Q: The target is a four helix bundle protein from a Saprospiraceae bacterium.

Target sequence: MIEKMHFGYERLFVWKEAKSLTVAIYELTRSFPEDEKFGLSSQLRRSIASVTYNLAEGSTRVTKREQARFVEIAFGSLIESASQLDVAKDLFYLDIESHKSLKMKYVKLSHQIIRYRKGILQREDIT

Starting nanobody, numbered sequentially along the chain: QVQLQESGGGLVQAGGSLRLSCAASGITFRIAILAWYRQTPGKQRERIAIIGSGGQTEYVDSVKGRFTISRDDAKNTMYLQMNSLIPEDTAVYYCNLRIILNFRGYNFWGRGTQVTVSS

Computed backbone of the complex, before any changes:
């Protein structure tokens, strides 16, 4: 029986959470006005997906410095995405309760990303 | 089935008042974003007032201070109090309900009610 192949990022909790948020934002932005198709809808999708993709790419890097760099990019994208979500609420694209629920997930993920980066930087490099 | 039904339109003299109502059936208002739009012949439908689930409101400048949007979630009814009406307020007024369930957005529209303001 051939063992099933899995990529390392598939076991990362931060990646799983980022992916879950990415799917939620894609579903949410389908309901945004059509004139936002290349505006806020596209920007939100790009920023939250960037979190997911940079966490995955960072997990393949050899040095802790490079791994941490991709995690930093992911964190910046999460903050950008949170700011865009705040704008969507203020534009009445998103109700207050849905915004609160998503924002809490963003905050939780931000703390998880911070801890993940600290764990990377505490490892010894292999020479 | 979700239905929105506007009422309270009609003919009124300039300076008068009207109160529009929008009753919903088949859905509850509690988490919905509610709005009033209006449309005159040859123009695009314009959002004139909006009220969020938390009670926050916004108005276009042409109606600020004269119109008040409100909601009664227990009655599943939204209102538009229209004071100091002018002939330029003559339009078909539409009720709009937007709701997000499981991150999916749904939009519902009423059939509209005519408001005519005579000089």
């Amino acid at each position: 029986m051939i063992e099933k192949m899995h990529f390392g990022y598939e076991r990362l909790f931060v990646w799983k959470e980022a992916k879950s948020l990415t799917v939620a934002i894609y579903e949410l932005t389908r309901s945004f006005p059509e004139d936002e198709k290349f505006g806020l809808s596209s920007q939100l999708r790009r920023s939250i997906a960037s979190v997911t993709y940079n966490l995955a790419e960072g997990s393949t890097r050899v040095t802790k410095r490079e791994q941490a760099r991709f995690v930093e990019i992911a964190f910046g994208s999460l903050i950008e995405s949170a700011s865009q979500l705040d704008v969507a609420k203020d534009l009445f694209y998103l109700d207050i309760e849905s915004h609160k629920s998503l924002k809490m997930k963003y905050v939780k993920l931000s703390h998880q990303i911070i801890r993940y980066r600290k764990g990377i930087l505490q490892r010894e490099d292999i020479t | 089935q979700v239905q929105l039904q506007e009422s309270g339109g009609g003919l009124v003299q300039a300076g008068g008042s009207l109160r529009l109502s929008c009753a919903a059936s088949g859905i509850t208002f509690r988490i919905a974003i509610l709005a009033w739009y209006r449309q005159t012949p040859g123009k695009q439908r314009e959002r004139i007032a909006i009220i969020g689930s938390g009670g926050q409101t916004e108005y276009v400048d042409s109606v600020k201070g004269r119109f008040t949007i409100s909601r009664d979630d227990a009655k599943n009814t939204m209102y538009l109090q229209m004071n100091s009406l002018i002939p330029e307020d003559t339009a078909v007024y539409y009720c709009n309900l937007r709701i997000i369930l499981n991150f999916r957005g749904y939009n519902f529209w009423g059939r509209g009610t005519q408001v005519t303001v005579s000089s």

A: All structures and binding effects here are computed by a model, not measured.

Q: What does S53A+E58N do? In the binder's CDR2, S53 grazes target D95 and I96, while E58 rests against target F92.

A: Predicted binding is greatly reduced. The model cannot place this mutant reliably, so there are no new contacts to interpret, and neither substitution can be blamed alone.

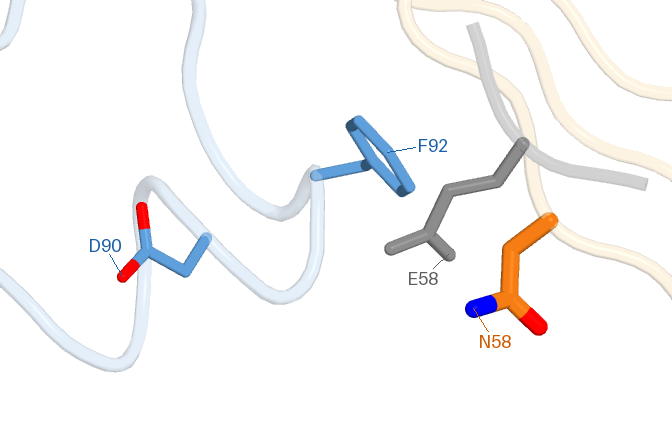
E58N is shown near target D90 and F92, with the old side chain gray, the new one orange and target residues blue. Throughout, dashed lines are the polar contacts of just the one model drawn; the description keeps to bonds found in a majority of the models.

Q: How about R98Q+I100Y, in CDR3? Binder R98 hydrogen-bonds to target S31 and the backbones of S31 and Y93, and lies against Y93. Binder I100 contacts target L28 and L94.

A: The pair is expected to hurt badly, and no dependable complex emerges. Glutamine may lack arginine's reach, or tyrosine may crowd the leucines.

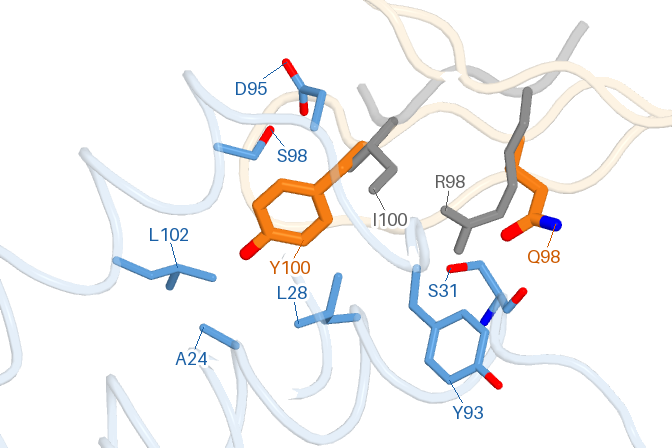
R98Q+I100Y is shown with target residues including L28, S31 and Y93.

Q: And N107V? This CDR3 asparagine has no consistent contact with the target.

A: Predicted binding is improved, making this mutant the incumbent. V107 only brushes target S31, and binder R98 loses its hydrogen bond to the target Y93 backbone, so the contacts do not explain the gain.

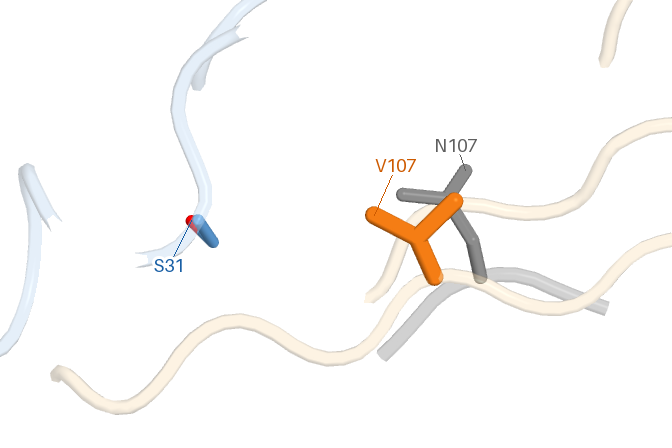
N107V is shown beside target S31.

Q: What about G52A+R98W? G52 in CDR2 skims target F92, while binder R98 hydrogen-bonds to target S31 and leans on Y93.

A: This is predicted to be strongly deleterious, with no clear binding arrangement. Tryptophan probably cannot reproduce arginine's hydrogen bonds, though the added methyl at binder position 52 could also interfere.

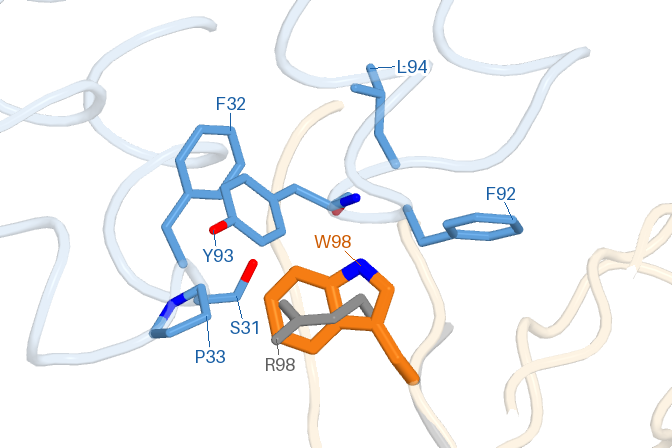
R98W is overlaid on the incumbent's pose near target S31, P33 and Y93.

Q: How does F103G+V107N fare? F103 in CDR3 contacts target A24, L102 and K105 and shares a backbone hydrogen bond with L28. Binder V107 lightly touches target S31.

A: Predicted binding is sharply reduced. G103 merely grazes target A24, E27 and L28, while N107 sits against target S31. Binder R98 gains contact with target P33, and binder R104 meets the like-charged target R30. Lost packing, a looser loop and repulsion may all contribute, and the mutant also undoes the helpful N107V.

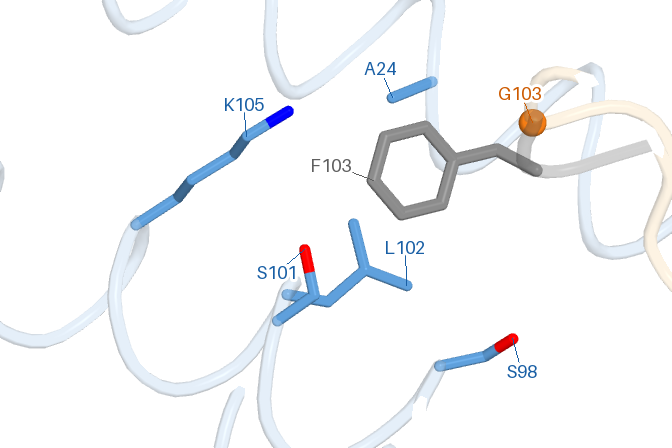
F103G is shown with target residues including A24, L102 and K105.

Q: What happens with E58I, where the binder's glutamate lies against target F92?

A: It is expected to hurt. Isoleucine still contacts F92, so the contacts offer no clear cause. Perhaps this position suits a flexible, polar side chain better than a branched, hydrophobic one.

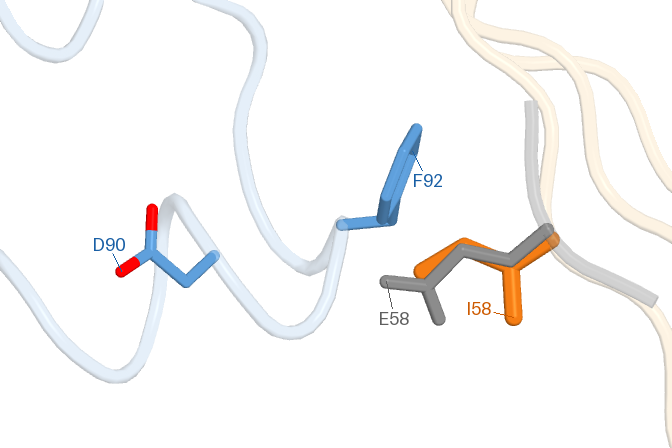
E58I is shown near target D90 and F92.

Q: And I33P+I100F? I33 in CDR1 sits against target F92, L94 and D95, and binder I100 against target L28, L94 and S98.

A: Predicted binding is reduced. P33 keeps the same partners, while F100 contacts target L28, S98 and L102 and makes a backbone hydrogen bond to S98. Binder G105 gains a backbone hydrogen bond with target E27, but binder F103 loses its bond with target L28 and its packing against L102 and K105. The larger ring may rearrange CDR3, although proline could carry its own cost.

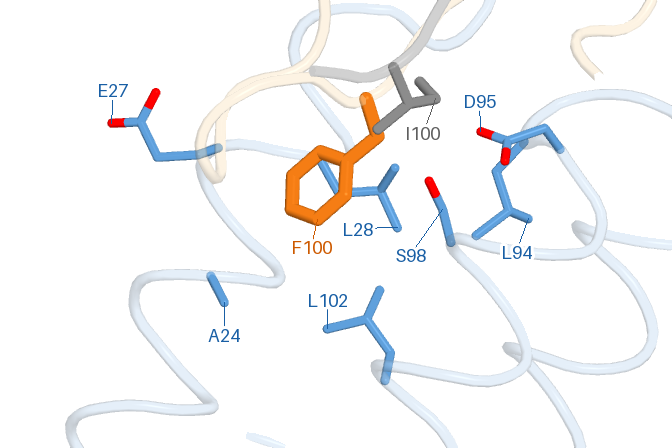
I100F is shown with target residues including L28, S98 and L102.

Q: What does R98K+G105P do? Binder R98 engages target S31 and Y93, and G105, also in CDR3, just reaches S31.

A: It is predicted to be highly deleterious, and the binder's placement becomes uncertain. Lysine keeps the charge but lacks arginine's flat, hydrogen-bonding tip, which may matter here. Proline could equally be distorting the loop.

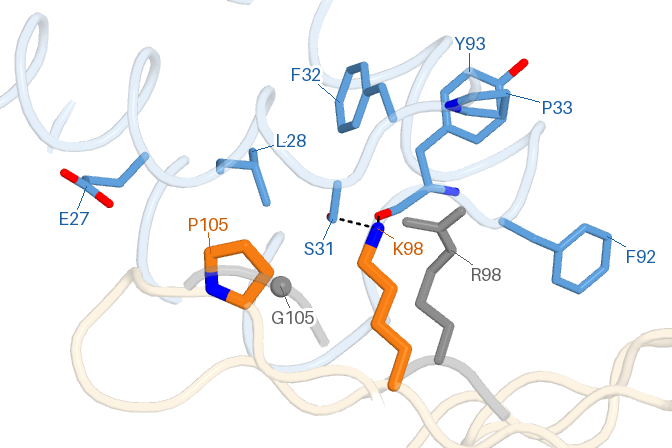
R98K+G105P is shown with target residues including E27, S31 and Y93.

Q: How about I33L+I100V? Binder I33 contacts target F92, L94 and D95, while binder I100 contacts target L28, L94 and S98.

A: The pair is expected to help, and joins N107V in the incumbent. L33 adds target Y93 to its partners, while V100 keeps target L28 and S98. Binder S53 now hydrogen-bonds to target D95 through both backbone and side chain, and binder R104 adds packing against target E27. Leucine's shape may fit the target loop better, but the smaller valine could also let the binder settle.

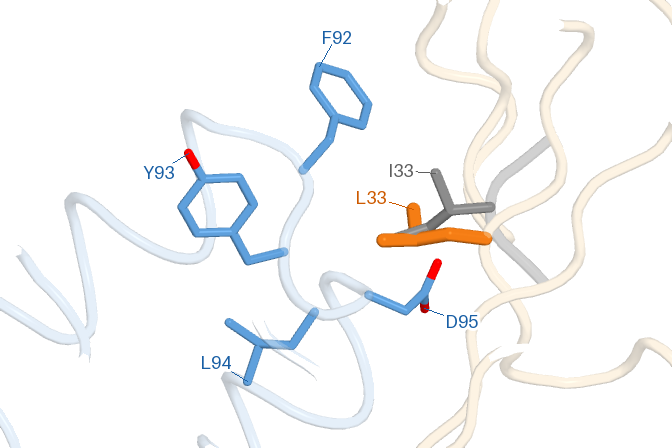
I33L is shown beside target F92, Y93, L94 and D95.

Q: What about E58K, which reverses the charge of a binder residue touching target F92?

A: Predicted binding is essentially unchanged, so the incumbent keeps E58. Lysine also rests against F92. Together with E58I, this suggests that a long, flexible chain with a polar end matters more than the sign of its charge.

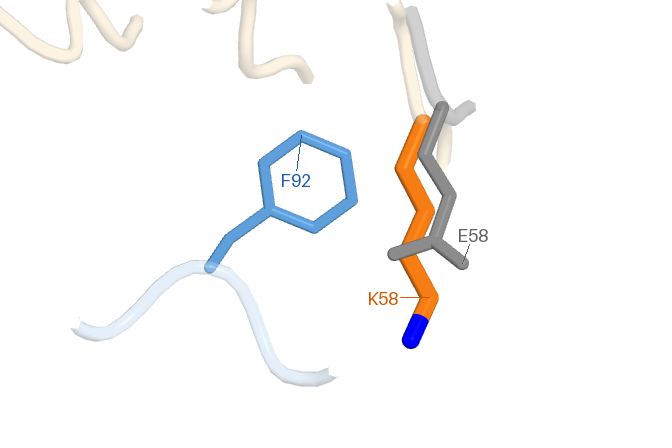
E58K is shown beside target F92.

Q: And I31T+L33G, in CDR1? Binder I31 grazes target D95, E97 and S98, while L33 covers the target loop from F92 to D95.

A: Predicted binding is greatly reduced, and the model finds no convincing complex. Removing leucine's broad contact seems the likelier cause, though this pair cannot establish that.

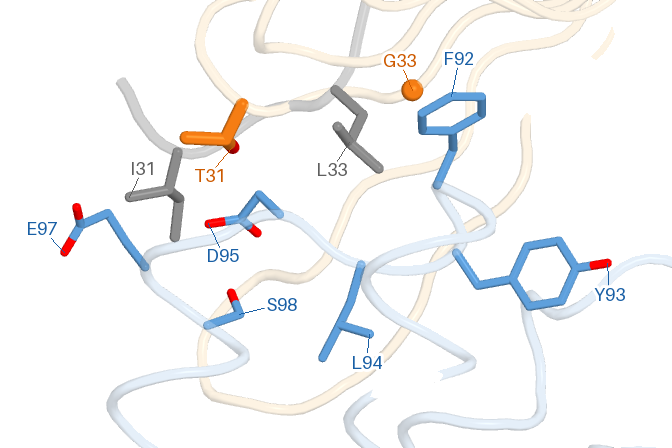
I31T+L33G is shown with target F92 through D95, E97 and S98.

Q: How does F103D fare? The binder's phenylalanine touches target A24, L102 and K105, and its backbone hydrogen-bonds with target L28.

A: It is predicted to be roughly neutral, and F103 stays. Aspartate retains the A24 contact and the backbone bond, loses L102, and forms a salt bridge with K105. The charge pairing plausibly offsets the lost packing, so an aromatic ring appears optional here.

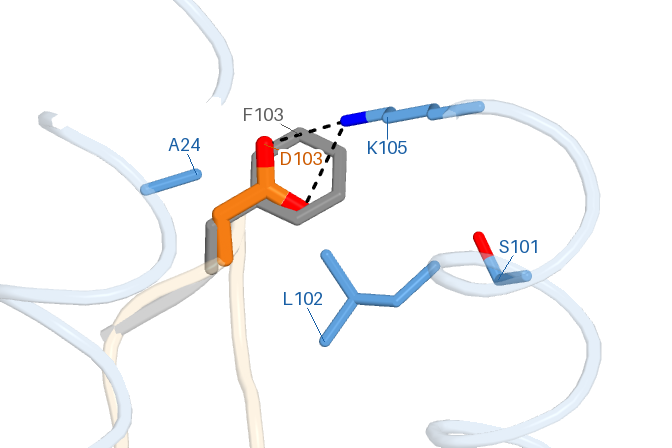
F103D is shown near target A24, S101, L102 and K105.

Q: What happens with E58K+R98Y? Binder E58 contacts target F92, while R98 bonds to the target S31 backbone and lies along Y93.

A: This is expected to hurt severely, leaving no reliable bound structure. Because E58K alone is neutral in the same incumbent, R98Y is the probable cause. Tyrosine presumably cannot match arginine's combination of flexibility and hydrogen bonding.

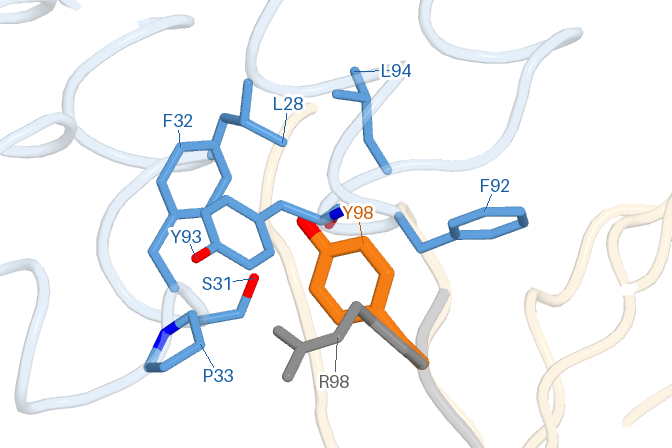
R98Y is overlaid on the incumbent's pose near target S31, F32 and Y93.

Q: What about I31M+G52L? Binder I31 makes glancing contact with target D95, E97 and S98, and binder G52 with D95.

A: The combination is predicted to be strongly deleterious, and its contacts cannot be assigned with confidence. Both mutants that enlarge G52 fare poorly, suggesting little room there, but each carries another substitution.

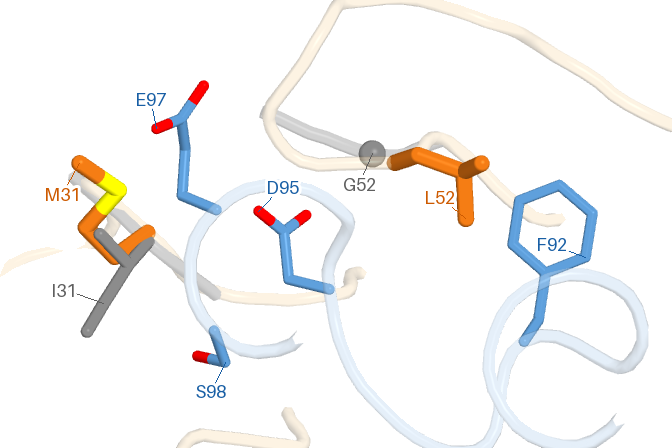
I31M+G52L is overlaid on the incumbent's pose near target F92, D95, E97 and S98.

Q: And L33S alone? The binder's leucine spans target F92, Y93, L94 and D95.

A: Predicted binding is reduced by a wide margin. Serine hydrogen-bonds to the F92 backbone but gives up leucine's packing. Among other shifts, binder S53 loses its hydrogen bonds to target D95. A small polar residue apparently cannot replace the hydrophobic bulk, which may also hold CDR2 in position against the target.

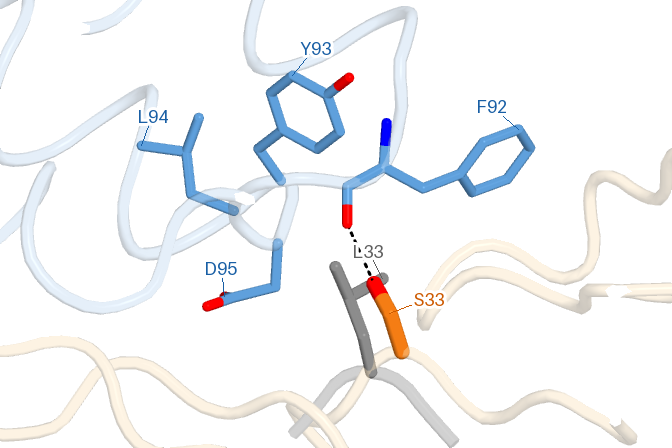
L33S is shown beside target F92, Y93, L94 and D95.

Q: What does I50F do? This CDR2 isoleucine sits against target F92.

A: It is expected to hurt greatly. No trustworthy placement results, so contacts cannot show why. A rigid ring may be too large for the space beside F92, which several binder residues already surround.

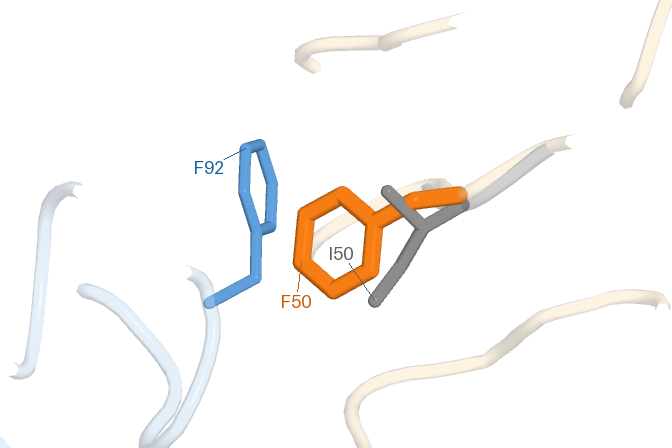
I50F is overlaid on the incumbent's pose beside target F92.

Q: How about G54K+T57W, in CDR2? Binder G54 brushes target I96, and T57 skims target F92.

A: Predicted binding is improved, and this mutant becomes the incumbent. K54 lies against target I96 and E97, binder Q56 gains contact with I96, and W57 still only grazes F92. Lysine's long chain and positive tip may suit those hydrophobic and acidic neighbours, although no salt bridge is modelled and tryptophan's share cannot be separated.

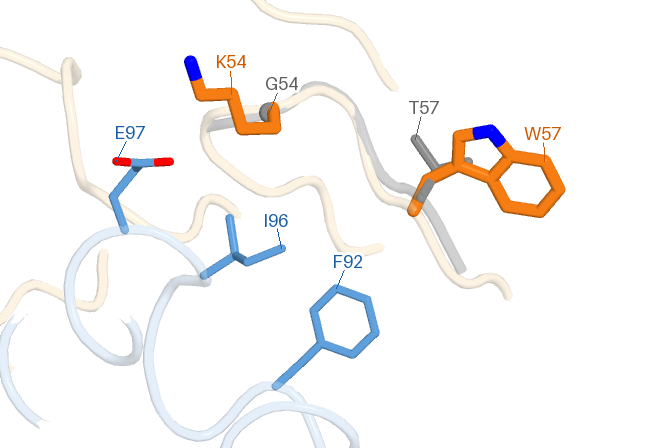
G54K+T57W is shown near target F92, I96 and E97.

Q: Which design comes out best overall?

A: The one carrying I33L+G54K+T57W+I100V+N107V. Its predicted binding is greatly improved over the start, and its interface is modelled with confidence.

Its sequence: QVQLQESGGGLVQAGGSLRLSCAASGITFRIALLAWYRQTPGKQRERIAIIGSKGQWEYVDSVKGRFTISRDDAKNTMYLQMNSLIPEDTAVYYCNLRIVLNFRGYVFWGRGTQVTVSS

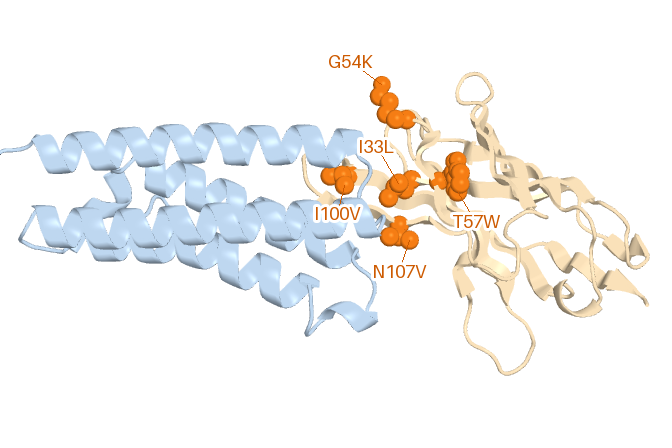
The whole final complex shows the target in pale blue, the binder in pale orange and side chains that differ from the start as orange spheres.

Q: What does this target want from a binder?

A: The predictions favor a close fit around the target loop from F92 to D95. Binder position 33 is best served by a medium hydrophobic residue such as leucine, and position 50 by isoleucine over phenylalanine. Binder S53 supplies hydrogen bonds to target D95, while binder K54 and Q56 extend the contact to target I96. Binder position 58 accepts a long side chain of either charge, but does less well with isoleucine.

In CDR3, the predictions favor keeping R98 against target S31 and Y93, since every replacement fares badly, albeit always alongside another substitution. They also favor a compact aliphatic residue at binder position 100 and valine at 107, with R104 retaining its salt bridge to target E27. Binder position 103 can meet target K105 through either phenylalanine packing or an aspartate salt bridge.

The clearest things to avoid are a small polar residue at binder position 33 and an aromatic ring at 50. Paired substitutions also caution, less firmly, against enlarging G52, putting rings at 100, or introducing glycine at 103 or proline at 105.